# Supplementary Note: Stepwise Mutation of a Nanobody Interface on a DUF1488 Domain Protein

An arginine in a loop is the most distinctive residue of this site: a long, positively charged side chain beside a largely polar and hydrophobic strand surface. The target is a DUF1488 domain-containing protein from Rhodopseudomonas, and the binder is a nanobody. All structures and binding effects described here were predicted by computation; none was measured at the bench.

Target sequence: MAFTSGSFQGYDEDRSVVLFSMINGDSEVPCAISADAMDFIDGAKRTAPAQREQQFMRLRASIESRAERKFARAELEGRPAGIILRSIDFR

Starting nanobody sequence: QVQLVESGGGLVQAGGSLRLSCAASGFTSRPIYNYWYRQAPGKEREWVAAISVPDGSTRYADSVKGRFTISRDNAKNTVYLQMNSLKPEDTAVYYCNVVVLDYSLTFESYWGQGTQVTVSA

Co-folded model of the target and the binder:
């Protein structure tokens, strides 16, 4: 059973997150990463909202790798249990 | 206050069709996923279908692929499940589920009360 890529849902400007999912066997695990976390990974200071989806796609492997680590450590939150990635998760 | 109103369940003969609806109201956060689940007597609740609100992508359980179609009318904030070629093993209570990401960046889900679907041989 592997923790693999799910869907990409896009940038939610109101919450300043990119929404995506991961697949664990038959289950879909909802995920989000903050815009600030993506800028932290990238070393960027001011990424325009229109660039956020391309930014995610460029960083996707790193983002999903960190989601996998949080899943393996059972660092889930919410109902349903999901993964929220913030800047602190990439230090 | 959040309300999910399911409808469209009933009795149908094998090979028949039903269309389930789930009308959602009272949300302050934008839904990100809509799901259909079902639960047959004596069994665990199982996932049936999903639609992602932002891009409209869909996923289906293997047992219903090719027979069921999930769709969403964004203007009415309503999710549908078109069920064709129904089999007795599709008999279950069908539940609508909506997942949101709240303002505090926490996933929240809401469930309807369920609608009974019974497929006779």
């Amino acid at each position: 059973m592997a923790f693999t890529s799910g869907s990409f849902q896009g940038y939610d400007e109101d919450r300043s997150v990119v929404l995506f999912s991961m697949i664990n066997g038959d289950s879909e695990v909802p995920c989000a990463i903050s815009a600030d976390a993506m800028d932290f990974i990238d070393g960027a200071k001011r990424t325009a909202p229109a660039q956020r989806e391309q930014q995610f796609m460029r960083l996707r492997a790193s983002i999903e790798s960190r989601a996998e680590r949080k899943f393996a450590r059972a660092e889930l939150e919410g109902r349903p249990a999901g993964i929220i990635l913030r800047s602190i998760d990439f230090r | 206050q959040v309300q999910l109103v399911e409808s469209g369940g009933g009795l149908v003969q094998a090979g028949g069709s039903l269309r389930l609806s789930c009308a959602a109201s009272g949300f302050t956060s934008r839904p990100i996923y809509n799901y259909w689940y079902r639960q047959a007597p004596g069994k665990e609740r199982e996932w049936v279908a999903a639609i992602s609100v932002p891009d409209g992508s869909t996923r289906y359980a293997d047992s219903v692929k090719g027979r069921f179609t999930i769709s969403r009318d964004n203007a009415k904030n309503t999710v549908y499940l078109q069920m064709n070629s129904l089999k007795p093993e599709d008999t279950a209570v069908y539940y609508c589920n909506v997942v949101v990401l709240d303002y505090s960046l926490t996933f929240e889900s809401y469930w309807g009360q369920g609608t009974q679907v019974t497929v006779s041989a």

Binder residues are numbered sequentially along the chain, not by an antibody scheme. The arginine is target Arg15. In the starting model, Ser29 (CDR1) and the backbone of Leu101 (CDR3) hydrogen-bonded to it. Tyr33 and Tyr35 (CDR1) reached target Gln9 and Glu28, Arg59 (CDR2) formed a salt bridge with Glu28, and Phe107 (CDR3) lay against Pro30, Cys31, Gly82 and Ile84. Each variant below was compared with the template, meaning the best design up to that point.

## D102T and F107W

The variant carrying D102T and F107W, both in CDR3, was superior to the starting design by the score and became the template. Residue 102 only skirted target Arg15 before and after. Trp107 kept the contacts of Phe107 with Pro30, Cys31, Gly82 and Ile84, added Pro80, and hydrogen-bonded through its side chain to the backbone of Pro30 and Ile83. Tryptophan's larger, partly polar ring probably suited this surface, although the two mutations were not separated. Contacts of Ser29 with Arg15 and of Ile32 with Leu19 were lost.

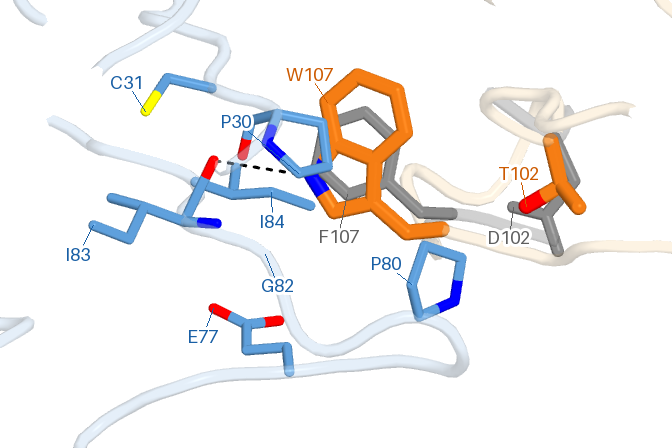
Close-up of F107W and D102T, with the old side chains in gray, the new ones in orange and target residues including Pro30, Cys31, Gly82 and Ile83 in blue. Dashes in these pictures mark polar contacts in a single prediction; some don't hold up in repeat predictions, and the text doesn't count them.

## Y33A

Y33A, in CDR1, left predicted affinity essentially unchanged, and the template was retained. Tyr33 had packed against target Glu28 and Pro30; Ala33 made no steady contact. Elsewhere, Ile32 and Trp107 gained packing on Leu19, and Ser52 gained packing on Gln9. These new contacts may have compensated for the missing aromatic ring.

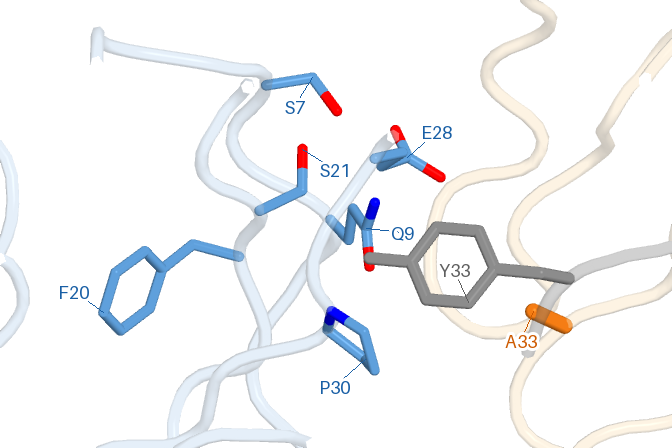
Close-up of Y33A near target residues Gln9, Ser21, Glu28 and Pro30.

## S52R and L101I

Combining S52R in CDR2 with L101I in CDR3 was predicted to diminish binding severely, so the template stood. Ser52 had lain close to target Gln9 and Glu28, while Leu101 had packed on Arg15 and hydrogen-bonded to it through its backbone. The model of the variant was too uncertain to show what replaced these contacts. The contacts therefore do not explain the loss, nor do they assign it to either mutation.

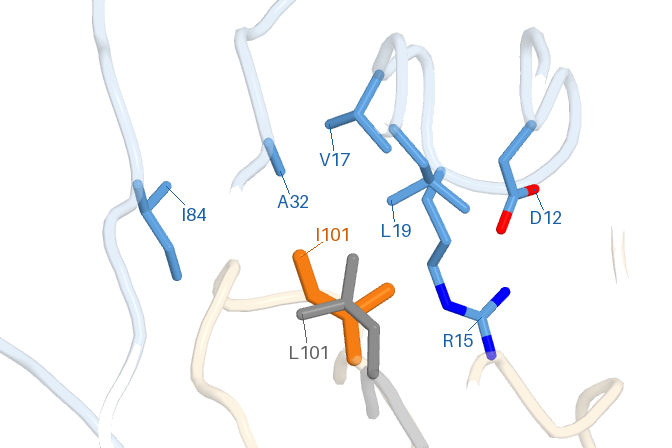
Close-up of L101I near target residues Arg15, Val17 and Leu19.

## P54I and S109G

With P54I in CDR2 and S109G in CDR3, predicted affinity increased, and both mutations entered the template. Pro54 had only grazed target Gln9; Ile54 packed against it and gained a backbone hydrogen bond to it. Gly109 kept the backbone pairing with Arg79 but lost the serine side chain's hydrogen bond to that residue's backbone. The gain plausibly came from isoleucine's larger hydrophobic side chain and freer backbone, but the pair was tested together.

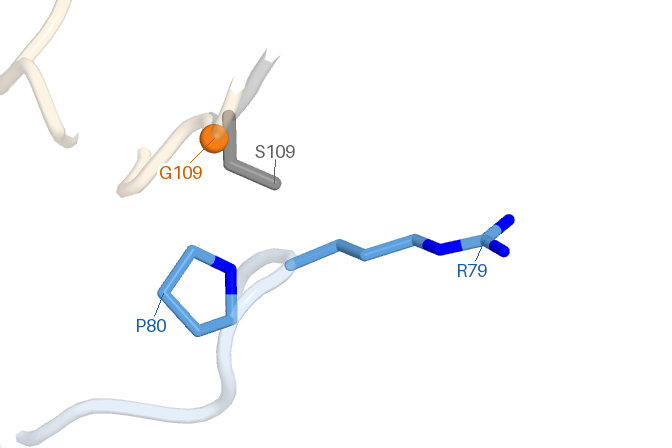
Close-up of S109G near target residues Arg79 and Pro80.

## I54V

I54V was equivalent to the template by the score and was not carried forward. Val54 preserved both the packing on target Gln9 and the backbone hydrogen bond to it, and the side chain of Tyr33 gained a hydrogen bond to the backbone of Ser21. Valine is only slightly smaller than isoleucine and equally nonpolar, which probably explains the tolerance.

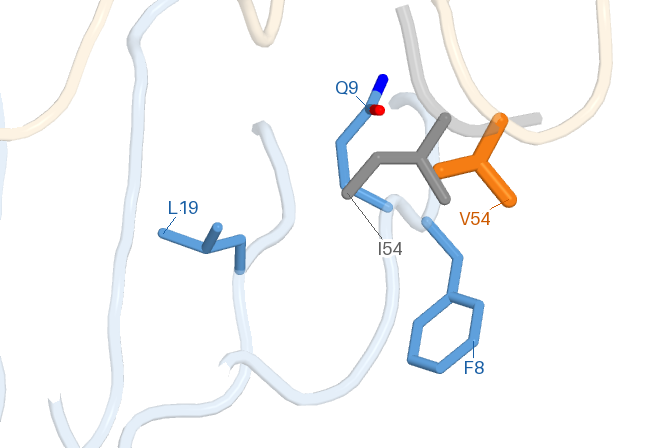
Close-up of I54V near target residues Phe8, Gln9 and Leu19.

## S52Y and G109P

The double variant S52Y and G109P showed no meaningful change in predicted affinity, and the template stayed as it was. Ser52 had hydrogen-bonded to target Gln9; Tyr52 packed on Gln9 and Glu28 and hydrogen-bonded to Glu28. Pro109 gave up the backbone pairing with Arg79 but packed on Arg79 and Pro80. Packing by Tyr33 on Ser21, Arg59 on Ile23 and Val99 on Pro80 disappeared, so gains and losses may have offset one another.

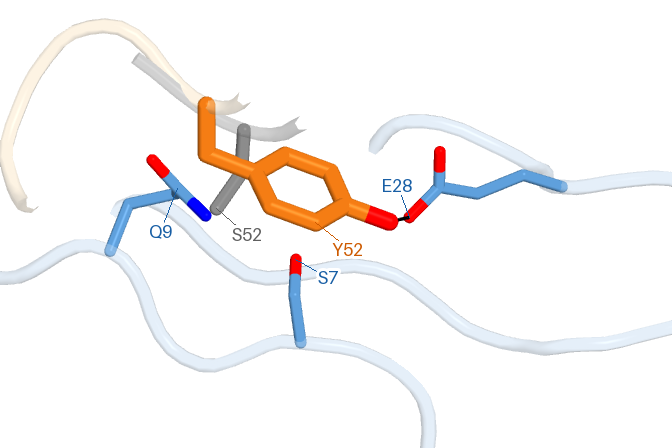
Close-up of S52Y near target residues Ser7, Gln9 and Glu28.

## T106V

T106V, in CDR3, was neutral by the score and was not adopted. Both threonine and valine came only marginally close to target Gly78. The two side chains are similar in size, and a position with so little contact probably had little to gain from the swap. Trp107 additionally packed on Ile84, without a visible benefit to the prediction.

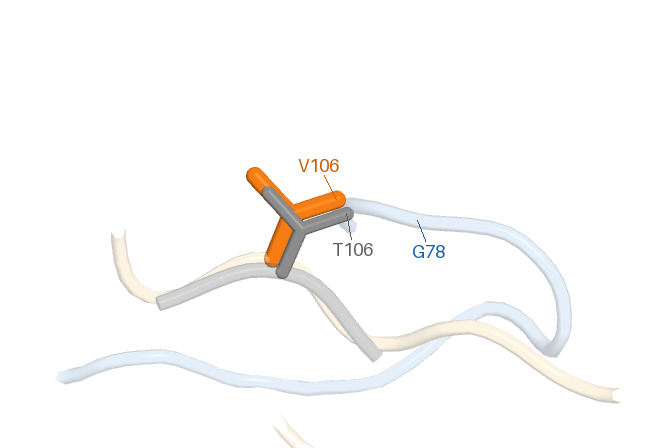
Close-up of T106V near target residue Gly78.

## R59S and T102N

R59S in CDR2 together with T102N in CDR3 was inferior to the template by the score and was rejected. Arg59 had packed on target Ile23, and its side chain had hydrogen-bonded to the backbone of Asp26. Ser59 merely approached Glu28, and Tyr35 lost its hydrogen bond to Glu28. Residue 102 stayed at the margin of Arg15 in both forms. Serine's short side chain probably could not replace arginine's reach, though the mutations were not isolated.

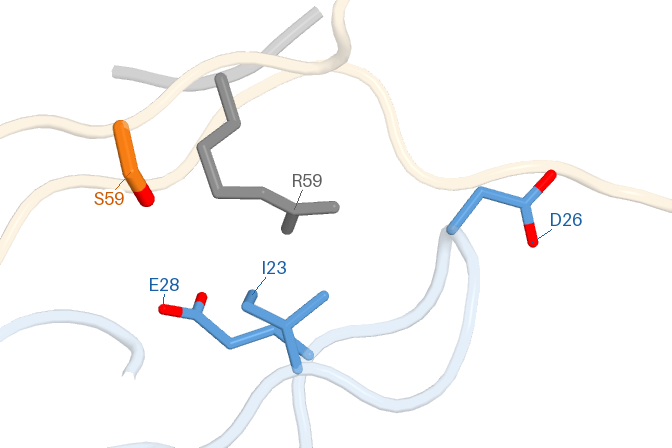
Close-up of R59S near target residues Ile23, Asp26 and Glu28.

## D55S

D55S, a single mutation in CDR2, was predicted to boost binding and was carried into the template. Asp55 had sat loosely near target Ser7, Phe8 and Gln9, whereas Ser55 packed on Gln9. Leu105 and Trp107 also gained packing on Ile84. A small, uncharged polar residue probably suited this neutral stretch better than a charge without an opposite partner.

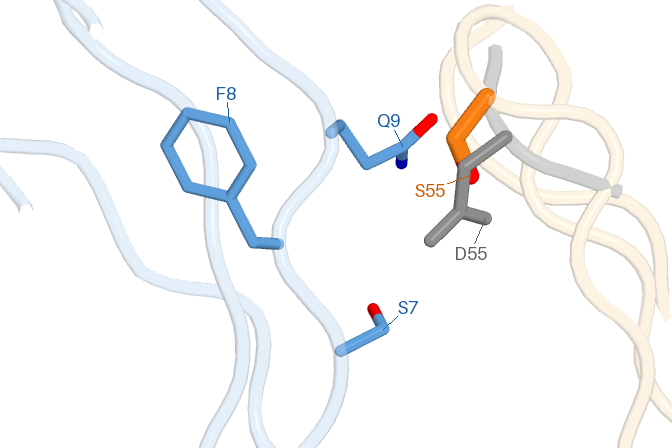
Close-up of D55S near target residues Ser7, Phe8 and Gln9.

## R30P and Y103R

Predicted affinity rose again when R30P in CDR1 was combined with Y103R in CDR3, and the pair joined the template. Arg30 had formed a salt bridge with target Asp12 while sitting near the like-charged Arg15; Pro30 gave up both interactions. Tyr103 had packed on Arg15, but Arg103 placed a new positive charge near it. Ser29 and the backbone of Thr102 gained hydrogen bonds to Arg15, as did the backbone of Ser55 to Gln9. These additions may have outweighed the losses, but neither mutation can be credited alone.

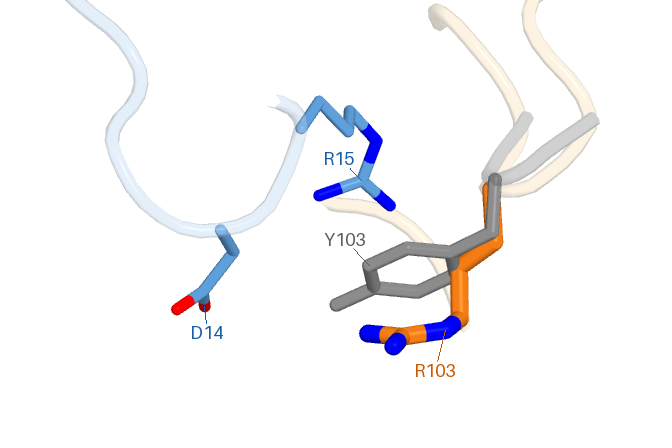
Close-up of Y103R near target residues Asp14 and Arg15.

## Y35D and L101I

The combination of Y35D in CDR1 and L101I in CDR3 was far inferior by the score, leaving the template in place. Tyr35 had packed on target Glu28 and hydrogen-bonded to it; Asp35 made no steady contact. Ile101 retained the packing on Arg15 and the backbone hydrogen bond to it, and added packing on Leu19. A shorter, negatively charged residue in place of tyrosine near Glu28 was probably unfavorable, although L101I may have contributed.

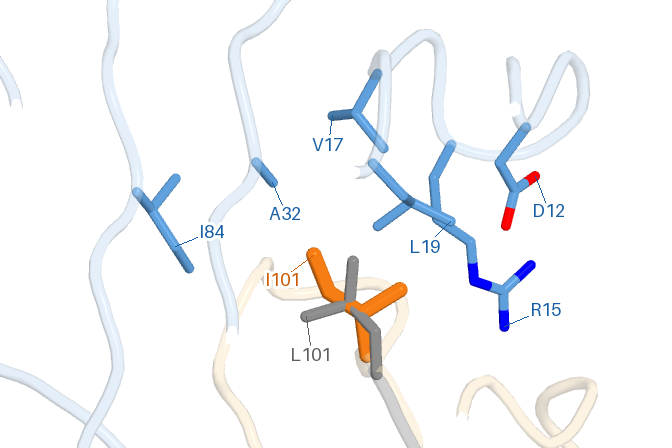
Close-up of L101I near target residues Arg15, Val17, Leu19 and Ala32.

## S29D, I32V, N34E and S52A

The variant with S29D, I32V and N34E in CDR1 and S52A in CDR2 was superior by the score, and all four mutations were kept in the template. Asp29 replaced a hydrogen bond to target Arg15 with a salt bridge, a plausible source of improvement given the opposite charges. Val32 kept its backbone hydrogen bond to Gln9 and packed on Gln9 and Leu19. Residue 34 made no steady target contact in either form. Ala52 lost a hydrogen bond to Ser7 but still packed on Gln9, while Tyr33 gained hydrogen bonds to Ser7 and the backbone of Ser21. The individual contributions remain unresolved.

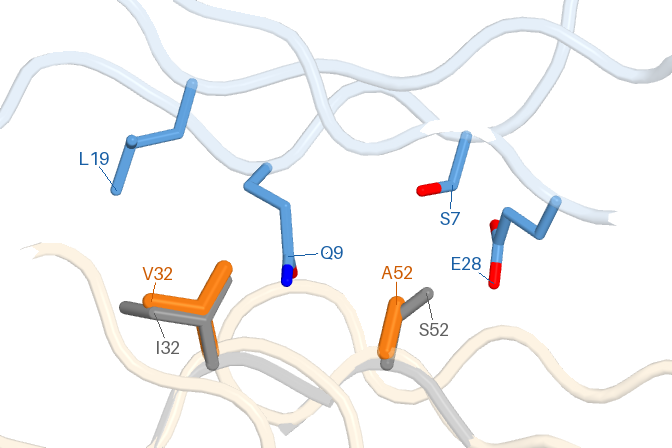
Close-up of I32V and S52A near target residues Ser7, Gln9, Leu19 and Glu28.

## Y33T and T102Q

Y33T combined with T102Q gave roughly the same predicted affinity, and the template was retained. Tyr33 had packed on target Gln9, Ser21, Glu28 and Pro30 and formed several hydrogen bonds; Thr33 only came near Gln9 and Glu28. Gln102 also lost the backbone hydrogen bond to Arg15. New contacts from Ile54 to Gly10 and Asp12, and from the Ser55 side chain to the Phe8 backbone, may have compensated.

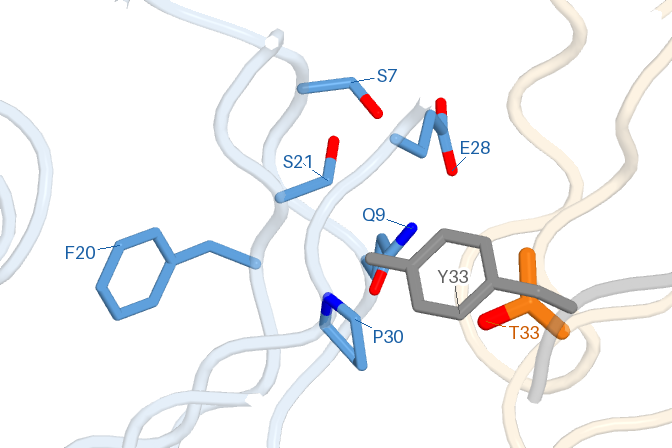
Close-up of Y33T near target residues Ser7, Gln9, Ser21, Glu28 and Pro30.

## Y33F and W107F

Y33F with W107F was predicted to diminish binding, and the template was unchanged. Phe33 still packed on target Ser21 and Pro30 but lost the hydrogen bonds of Tyr33 to Ser7 and to the backbone of Phe20 and Ser21. Phe107 kept the hydrophobic contacts and added Leu19, but lost the tryptophan side chain's hydrogen bonds to the backbone of Pro30 and Ile83. Because position 33 had tolerated larger losses, the change at 107 is the likelier cause, though not an isolated one.

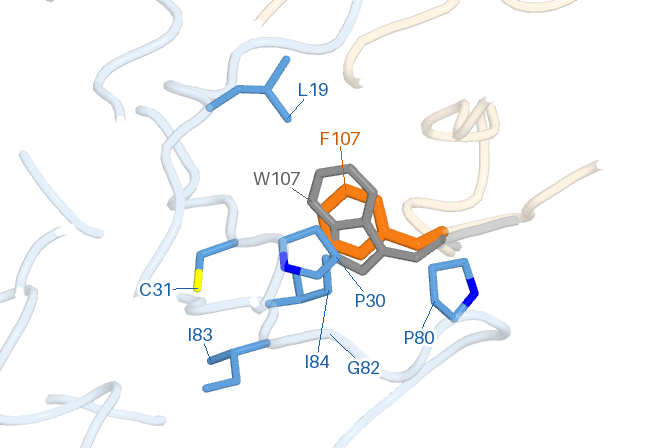
Close-up of W107F near target residues Leu19, Pro30, Cys31, Ile83 and Ile84.

## I54Q and R103Y

I54Q and R103Y together lowered predicted affinity, so neither was adopted. Gln54 retained the packing on target Gln9 and the backbone hydrogen bond to it. Tyr103 packed on Arg15 and removed the nearby like charge. The listed contacts thus give no clear reason for the decline; glutamine's greater polarity at position 54 is one possibility.

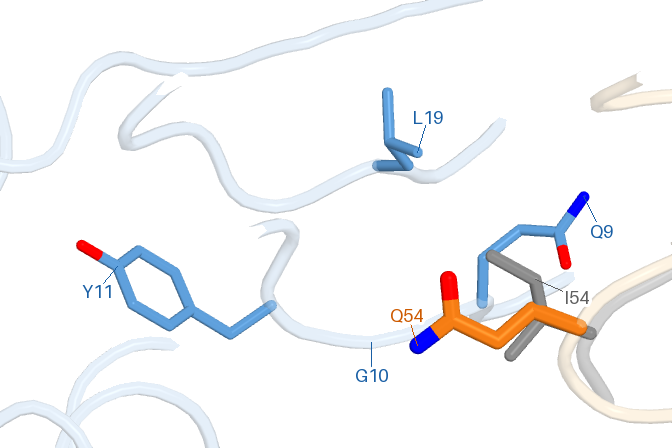
Close-up of I54Q near target residues Gln9, Gly10 and Leu19.

## I54P

I54P alone was inferior to the template by the score and was discarded. Pro54 still packed on target Gln9 but lost the backbone hydrogen bond to it. Val32 also lost its contacts with Gln9, and Tyr33 its hydrogen bond to Ser7. Proline's restricted backbone probably disfavored this arrangement.

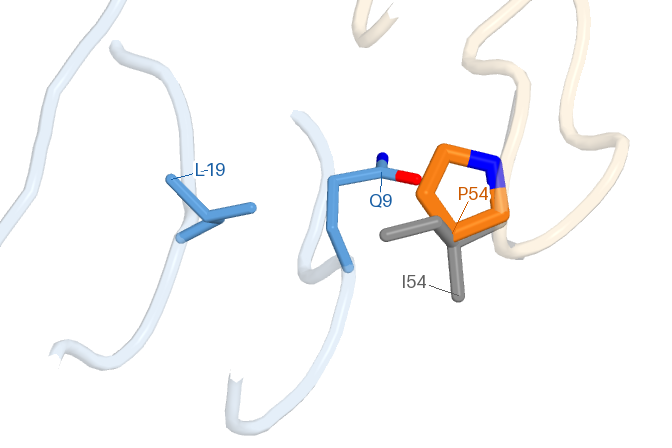
Close-up of I54P near target residues Gln9 and Leu19.

## Y35K, A52V, V99G and L101P

The four mutations Y35K, A52V, V99G and L101P caused a large drop in predicted affinity, and the template survived intact. They replaced residues that had contacted target Glu28 (Tyr35), Gln9 (Ala52), Pro80 (Val99) and Arg15 (Leu101). The resulting model was too uncertain to reveal new contacts, so the damage cannot be apportioned.

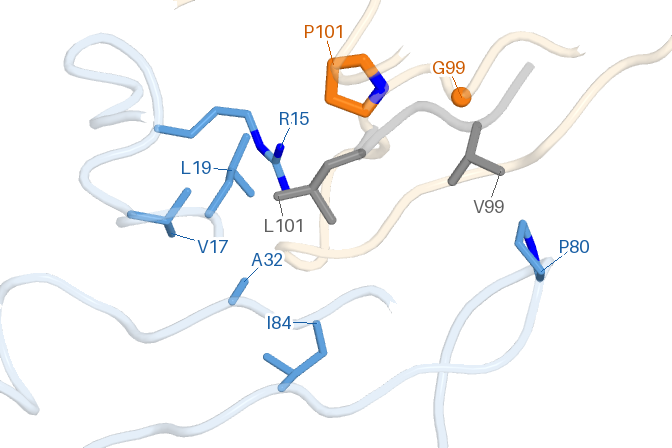
Close-up of L101P and V99G near target residues Arg15, Val17, Leu19 and Pro80.

## Y33F, I54L, W107F and G109E

The variant combining Y33F, I54L, W107F and G109E was also predicted to weaken binding, and the template was kept. Phe33 and Phe107 again lacked the side-chain hydrogen bonds of tyrosine and tryptophan. Leu54 preserved the contacts with target Gln9 and added Gly10; Glu109 kept the backbone pairing with Arg79 and packed on Arg79 and Pro80. The lost polar contacts offer a plausible explanation, but four simultaneous changes prevent a firm assignment.

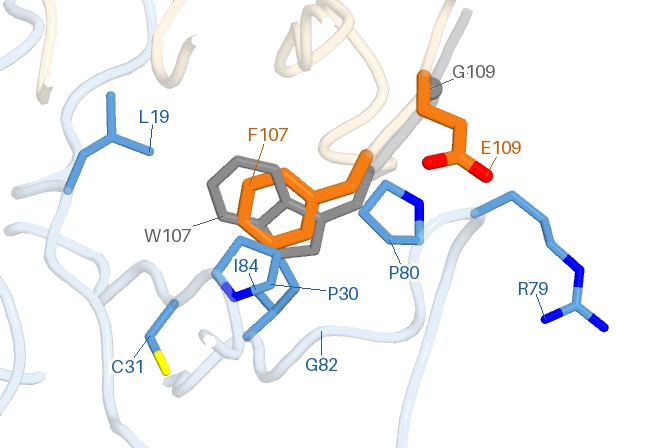
Close-up of W107F and G109E near target residues Pro30, Cys31, Arg79 and Pro80.

## Final design

The best design was therefore the template established by S29D, I32V, N34E and S52A, which also carried every mutation adopted earlier. It was far superior to the starting nanobody by the score, and its modelled interface was confident.

Final nanobody sequence: QVQLVESGGGLVQAGGSLRLSCAASGFTDPPVYEYWYRQAPGKEREWVAAIAVISGSTRYADSVKGRFTISRDNAKNTVYLQMNSLKPEDTAVYYCNVVVLTRSLTWEGYWGQGTQVTVSA

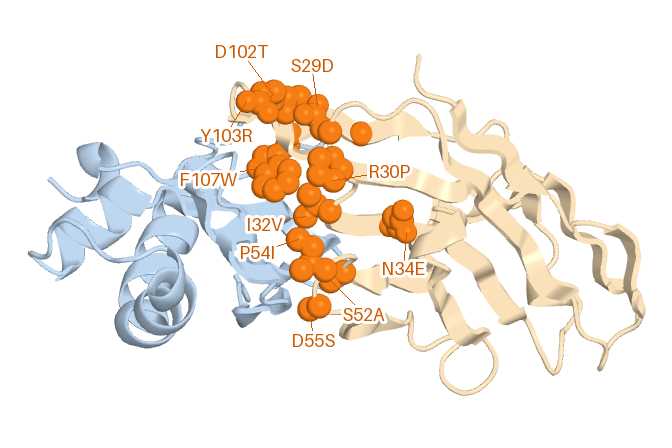
The whole final complex, with the target in pale blue, the binder in pale orange and the side chains that differ from the start as orange spheres.

## What this target wants from a binder

The predictions favor tryptophan at binder position 107, where it combines broad packing around target Pro30 and Cys31 with side-chain hydrogen bonds to the backbone. Phenylalanine fared worse there, though always alongside other mutations. At position 54, isoleucine or valine suits Gln9; proline is best avoided, and glutamine looked unfavorable in a paired test. Serine is preferred to aspartate at position 55.

Near Arg15, an acidic residue at position 29 is a reasonable choice, supported by a salt bridge but not tested alone. A positive charge nearby is not necessarily prohibitive, since Arg103 belonged to the best design. Tyr35 and Leu101 are best preserved: variants altering them fell sharply, albeit always in combinations. Arg59 likewise seems worth keeping for its reach toward Ile23 and Asp26.

Position 33 is more permissive than its many contacts suggest, as alanine alone was neutral. Position 106 also tolerated a similar-sized replacement. At this site, the number of contacts alone is an imperfect guide to predicted affinity.